Student: What is the target, and where does the binder sit?

Tutor: It is a rhodanese domain-containing protein from Macrostomum lignano, possibly just one domain. The binder, a nanobody, covers a patch of helices and loops.

Student: Here is the target: MAKPVSYDEVVKMLKTNSGCLLDVRTQEELDTHGRYPKYIHVPHSEVAEAMQLPDSKFKARYHGDKPKAGDQIITSCMAGKRAGMAADALAKLNFTNVGVYSGSFSDWKSQQADPAKAYKD

And the starting nanobody: QVQLVESGGGLVQVGGSLRLSCVVSGSDFDDSFVGWYRQAPGKRREMVADIAAFGGTNYAGSVKGRFTISRDNAKKTSYLQMNNVKPEDTGVYYCRLVGYEVYWGQGTQVTVSS

Co-folded model of the target and the binder:
Amino acid sequence: MAKPVSYDEVVKMLKTNSGCLLDVRTQEELDTHGRYPKYIHVPHSEVAEAMQLPDSKFKARYHGDKPKAGDQIITSCMAGKRAGMAADALAKLNFTNVGVYSGSFSDWKSQQADPAKAYKD
Amino acid sequence: QVQLVESGGGLVQVGGSLRLSCVVSGSDFDDSFVGWYRQAPGKRREMVADIAAFGGTNYAGSVKGRFTISRDNAKKTSYLQMNNVKPEDTGVYYCRLVGYEVYWGQGTQVTVSS
């Protein structure tokens, strides 16, 4: 039941700093394929436990502020499947504003090759 | 080896309808994000519609209400139903599959005549 989010919506969120892009890929995938310009990295298998940590422990472990239950969160992985599973886990923990970047990092990377679509700060 | 084959293009009169198909082989279609893009002569390739593995859809503003994207996972096929077509809908229509990698089809020509 996660809401699909487009590339343009991800770009808008990043430019306005209005939400959290939660990258649920493995560390190896980040190292191999690249990273978003702004994100919090929580591997898919850790999402449920991570979001139940106290804020200070979350920040120490993941190097970003833990999102609050009403904050905009967009989940992302490589192609969308794990991002959908992460969004489902968040919904069970009463996060109410969760979207899934359907094409995830594969789509993001492909969009950067087009000068008209590429992200610019 | 992943292959995407578009079909169903052709000549259609303004206000008419056309249904495009994209048949996918060699991939895990069920877990993939599928998009339809188009390119008119002298213009950039633009997104028309997309559909997530979980069924959520998005549309470009210029086609919303006129086009419908769908998928049939059993047939490994995505469809683009084009209704009430306009001259600006003329172009080559491409299927895009986003899995671990991104794949494109060869394109199918749609020409809207008055």
């Amino acid at each position: 039941m996660a809401k699909p989010v487009s590339y343009d919506e991800v770009v808008k969120m990043l430019k306005t700093n209005s939400g959290c892009l939660l990258d649920v890929r493995t560390q190896e995938e980040l190292d191999t394929h690249g990273r978003y310009p702004k994100y919090i990295h929580v591997p898919h298998s850790e999402v449920a436990e991570a979001m139940q940590l106290p804020d200070s422990k979350f920040k120490a472990r993941y190097h970003g502020d833990k999102p609050k239950a009403g904050d905009q969160i967009i989940t992302s992985c490589m192609a969308g499947k794990r991002a959908g599973m992460a969004a489902d886990a968040l919904a069970k923990l009463n996060f109410t504003n969760v979207g899934v970047y359907s094409g995830s990092f594969s789509d993001w990377k492909s969009q950067q090759a087009d000068p008209a679509k590429a992200y610019k700060d | 080896q992943v292959q995407l084959v578009e079909s169903g293009g052709g000549l259609v009169q303004v206000g008419g309808s056309l249904r495009l198909s994209c048949v996918v082989s060699g991939s895990d279609f069920d877990d993939s994000f599928v998009g339809w893009y188009r390119q008119a002569p002298g213009k950039r390739r633009e997104m028309v519609a997309d559909i997530a593995a979980f069924g959520g859809t998005n549309y470009a503003g210029s086609v919303k209400g006129r086009f419908t994207i769908s998928r049939d996972n059993a047939k490994k096929t995505s469809y683009l139903q084009m209704n009430n077509v306009k001259p600006e809908d003329t172009g080559v229509y491409y299927c895009r599959l986003v899995g671990y990698e991104v794949y494109w089809g060869q394109g199918t020509q749609v020409t809207v005549s008055s």

Tutor: We number each chain sequentially, without an antibody scheme. All structures and binding effects here are computed, not measured.

Student: The first design is N58R+R96T. Binder N58, in CDR2, grazes target P4 and S6, while R96, in CDR3, forms a salt bridge with target D107 and a hydrogen bond with S110. What happens?

Tutor: Predicted binding is weaker, and no reliable pose emerges. Losing the salt bridge may matter, but the mutations aren't separated. We keep the starting design.

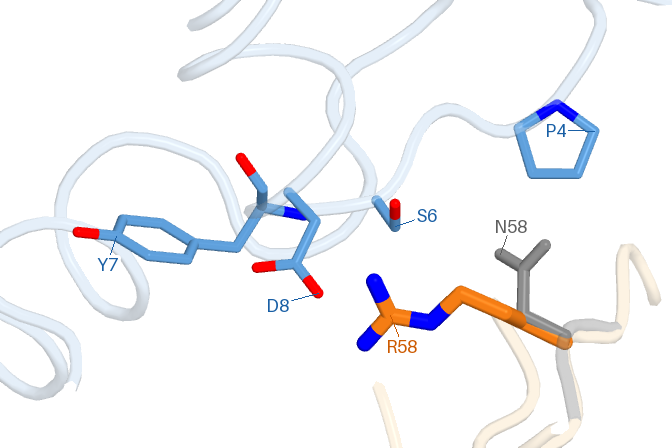
N58R overlaid on the earlier pose near target P4, S6, Y7 and D8, with the old side chain gray, the new orange and target residues blue. Each close-up shows one of several predicted models, with close polar atoms joined by dashes; a bond that most other predictions lack is treated as absent in the text.

Student: And F33L+G99D? F33, in CDR1, rests against target S102 and G103, and G99 makes a backbone hydrogen bond with target S106.

Tutor: Predicted affinity is about unchanged. The new residues preserve those contacts, suggesting that neither the ring nor the glycine is essential. The starting design stays.

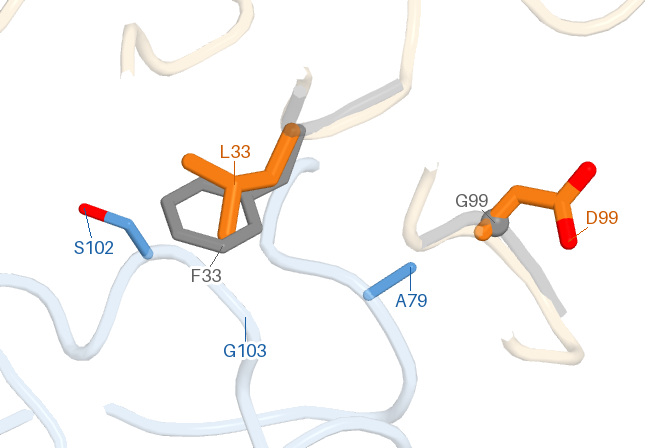
F33L+G99D with target A79, S102 and G103.

Student: What about N58L+G99S, replacing that grazing asparagine and the same glycine?

Tutor: It outperforms the starting design in silico and becomes the best design so far. L58 nestles against target P4, V5 and S6, and S99 retains the backbone bond. Leucine plausibly suits the nonpolar proline and valine, though serine may contribute too.

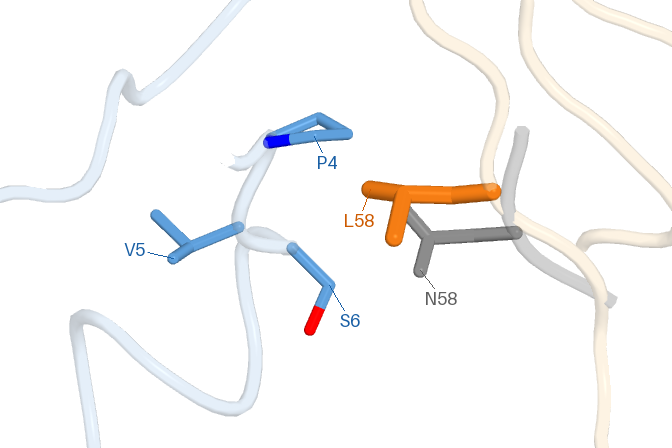
N58L beside target P4, V5 and S6.

Student: Next is D30E+F33L. D30 has no lasting contact with the target, and F33 lies against its S102 and G103.

Tutor: Predicted binding is stronger, so both mutations carry forward. E30 makes no lasting contact either, L33 touches only S102, and binder R44 loses its packing against target A116. The contacts don't explain the gain.

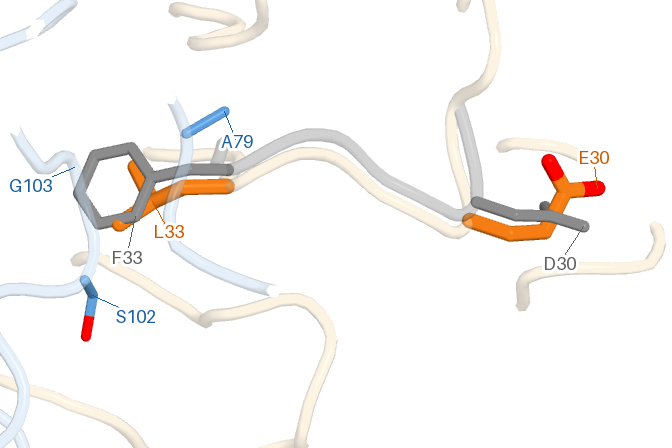
D30E+F33L with target A79, S102 and G103.

Student: How about A52N alone? That CDR2 alanine just brushes target S102.

Tutor: Predicted affinity is much higher, making this the best design so far. N52 packs against S102 and hydrogen-bonds to it, probably because its amide offers the hydroxyl a partner that alanine's methyl cannot. Binder F54 also trades contact with target V100 for K81.

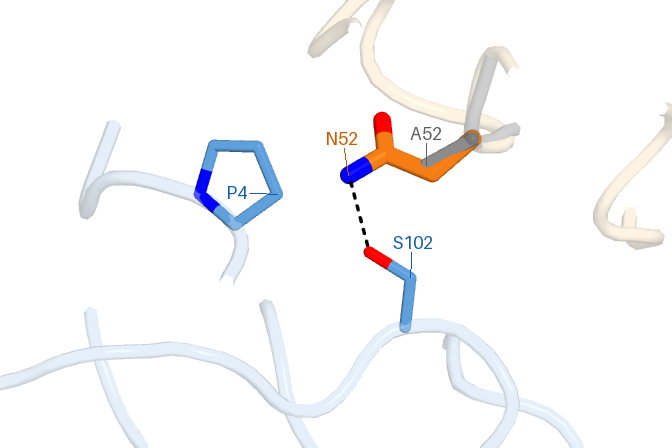
A52N near target P4 and S102.

Student: Then F54Y+S99L? F54 now leans on target K81 and G84, and S99 has its backbone bond to S106.

Tutor: This greatly underperforms the best design so far in silico. Y54 touches target M1 and G84 and hydrogen-bonds to the K81 backbone, while L99 keeps its bond. Binder D31 stops packing against K81, so the new hydrogen bond may come at the expense of fit. Neither mutation is kept.

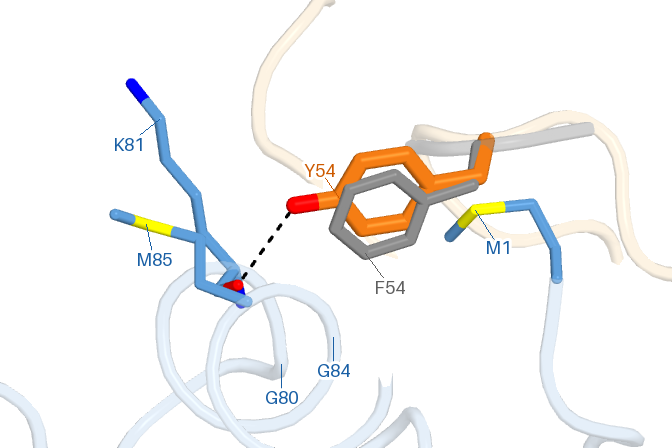
F54Y among target M1, G80, K81, G84 and M85.

Student: What does D31T+L58T do? D31 lies against target K81 and forms a salt bridge with it, and L58 covers target P4, V5 and S6.

Tutor: Predicted binding is much weaker, so we drop both. T31 only skims target A79 and K81, and T58 skims P4 and S6, although binder R44 regains A116. The lost charge pairing and thinner nonpolar contact could each be responsible.

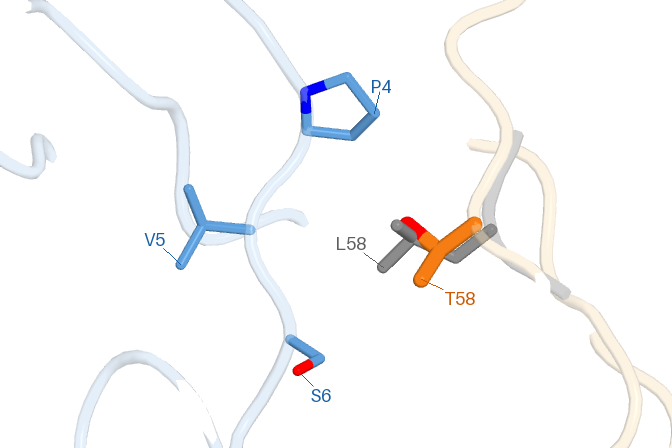
L58T beside target P4, V5 and S6.

Student: Consider L58Y+V98R. L58 sits on that P4–S6 stretch, and V98 fits against target G103, S106 and D107.

Tutor: Predicted affinity is far lower, with no dependable pose, and the pair is discarded. Arginine might seem a partner for D107, but either larger side chain may crowd the interface.

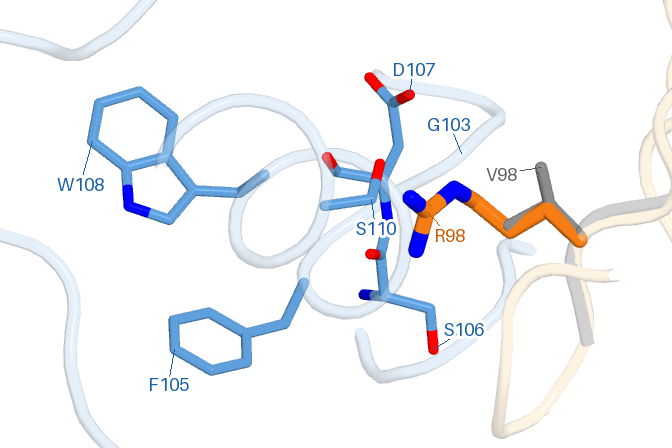
V98R overlaid on the earlier pose near target G103, S106, D107 and S110.

Student: And R96N+Y100W? R96 engages target D107 and S110. Binder Y100 hydrogen-bonds to target E29, rests against E29 and M78, and has a backbone bond with S106.

Tutor: It underperforms heavily in silico and is set aside. With no trustworthy pose, we can only reason from chemistry: asparagine lacks arginine's charge and reach, and tryptophan is bulkier than tyrosine and lacks its hydroxyl.

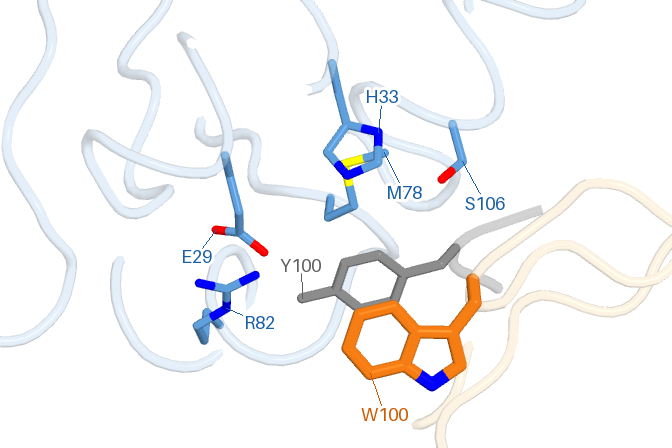
Y100W overlaid on the earlier pose near target E29, H33, M78, R82 and S106.

Student: What of L58F+V102I? L58 spans target P4 to S6, and binder V102 touches target S110.

Tutor: Binding is predicted to be far weaker, so neither stays. F58 retains only S6. I102 reaches target S106 as well as S110, but binder V98 loses S106. The ring may fit poorly, or isoleucine may displace its neighbor.

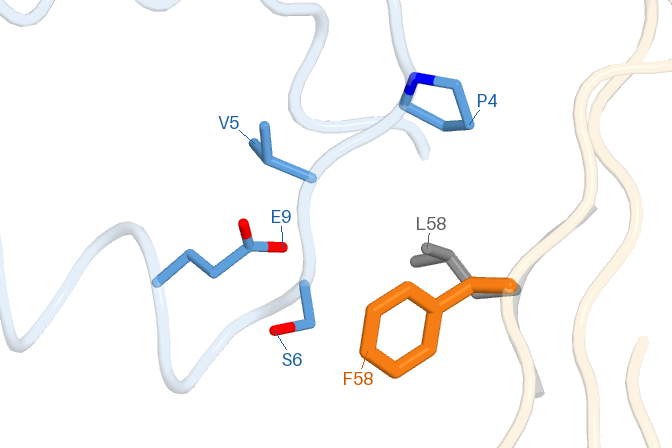
L58F near target P4, V5, S6 and E9.

Student: Suppose we make only F54L, replacing the ring against target K81 and G84?

Tutor: Predicted affinity is lower, and F54 stays. L54 leaves those residues and merely brushes target M1. A broad, flat ring probably covers the lysine's hydrocarbon stem and the glycine better than leucine can.

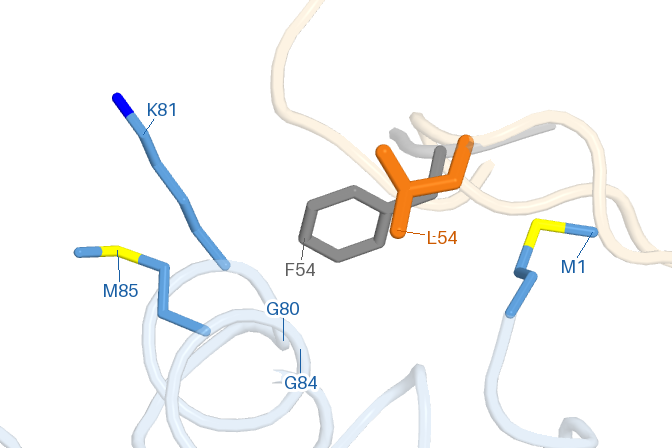
F54L among target M1, G80, K81, G84 and M85.

Student: How does V98S+S99M fare? V98 contacts target G103, S106 and D107, and S99 makes the backbone bond to S106.

Tutor: It underperforms by a wide margin in silico, yields no convincing pose, and isn't kept. Serine offers less nonpolar surface than valine, and methionine may be too long here, but we can't divide the blame.

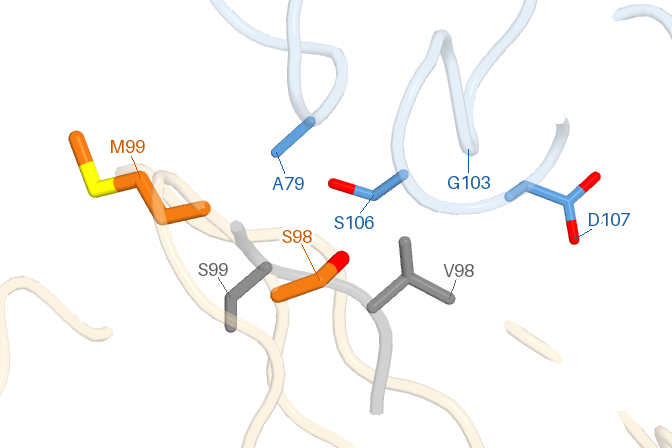
V98S+S99M with target A79, G103, S106 and D107.

Student: And S99F+Y100D? Both old residues make backbone bonds with target S106, and Y100 also engages target E29 and M78.

Tutor: Predicted binding is much weaker, so both are dropped. The backbone bonds survive, but D100 loses E29 and M78, and binder R96 loses its bond to target S110. Aspartate is short and may be repelled by E29, while F99's bulk could add to the cost.

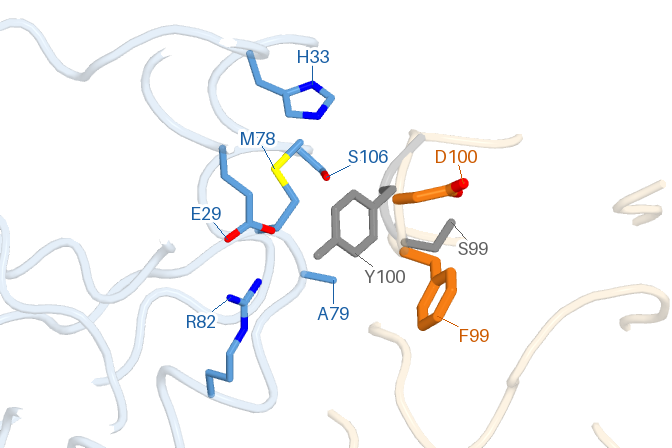
S99F+Y100D with target E29, H33, M78, A79, R82 and S106.

Student: What about L33I, where the leucine touches target S102?

Tutor: Predicted affinity is far lower, and we keep leucine. I33 contacts both S102 and G103, yet binder L58 loses target V5. Since phenylalanine and leucine are both tolerated, size seems an unlikely cause. Isoleucine's branch next to the backbone may disturb the fit.

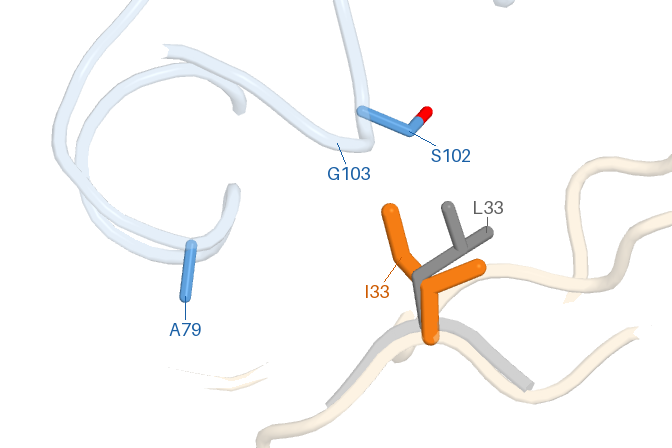
L33I near target A79, S102 and G103.

Student: And the same swap as L58I, against target P4, V5 and S6?

Tutor: Predicted binding is essentially level. I58 maintains that packing, suggesting that this patch accepts either aliphatic shape. L58 stays.

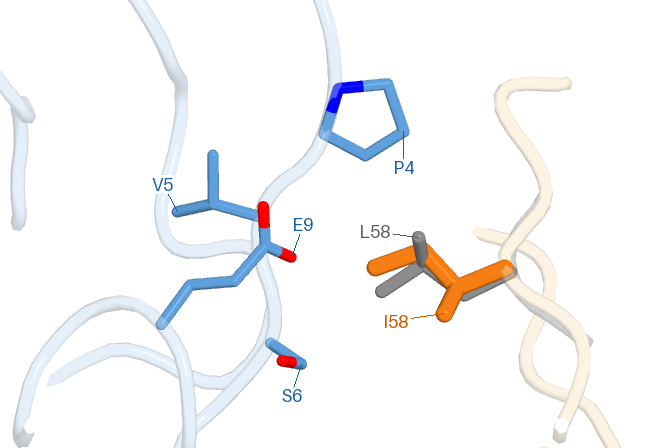
L58I near target P4, V5, S6 and E9.

Student: What happens with L58T+S99D, replacing that leucine and the serine whose backbone bonds to target S106?

Tutor: It underperforms sharply in silico. D99 keeps the backbone bond, but T58 loses V5 and only grazes P4 and S6. Aspartate at 99 was tolerated earlier, in another background, and both L58T designs fare poorly, so the smaller, more polar threonine is the likelier cause.

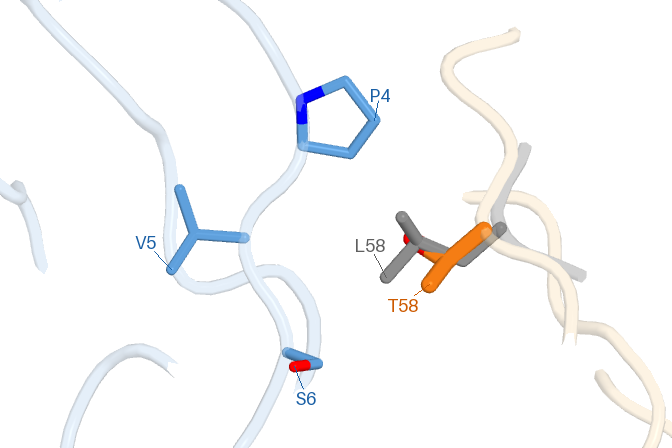
L58T beside target P4, V5 and S6.

Student: Which design is best overall?

Tutor: The one carrying D30E+F33L+A52N+N58L+G99S. Its predicted binding is much stronger than the starting design's, and its interface is modelled with confidence.

Its sequence is: QVQLVESGGGLVQVGGSLRLSCVVSGSDFEDSLVGWYRQAPGKRREMVADINAFGGTLYAGSVKGRFTISRDNAKKTSYLQMNNVKPEDTGVYYCRLVSYEVYWGQGTQVTVSS

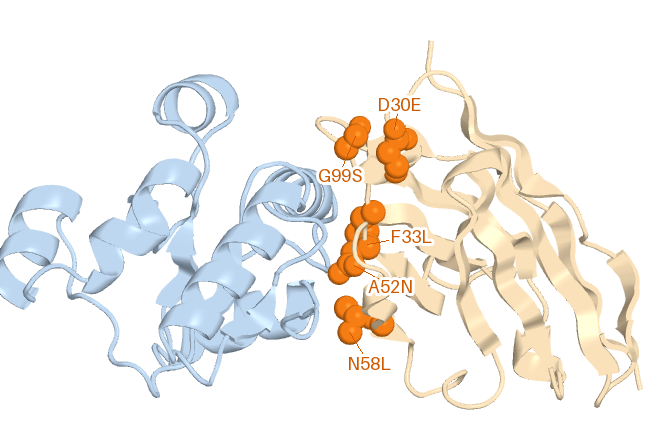
The final complex, with the target pale blue, the binder pale orange and side chains that differ from the start as orange spheres.

Student: So what does this target want from a binder?

Tutor: The predictions favor asparagine at binder position 52 to hydrogen-bond with target S102, phenylalanine at 54 against target K81 and G84, leucine or isoleucine at 58 over target P4 to S6, and leucine at 33 beside target S102.

They also favor retaining the binder's D31 and R96, paired with target K81 and D107, its compact V98 against target G103, S106 and D107, and its Y100 against target E29 and M78, though these are only ever mutated in pairs. The salt bridge from binder R44 to target D114 persists but is untested. Position 99 bonds through its backbone, and serine suits it.

The predictions argue against isoleucine at 33 and leucine at 54 and, less certainly because other mutations accompany them, against threonine or aromatic rings at 58 and bulky side chains at 99.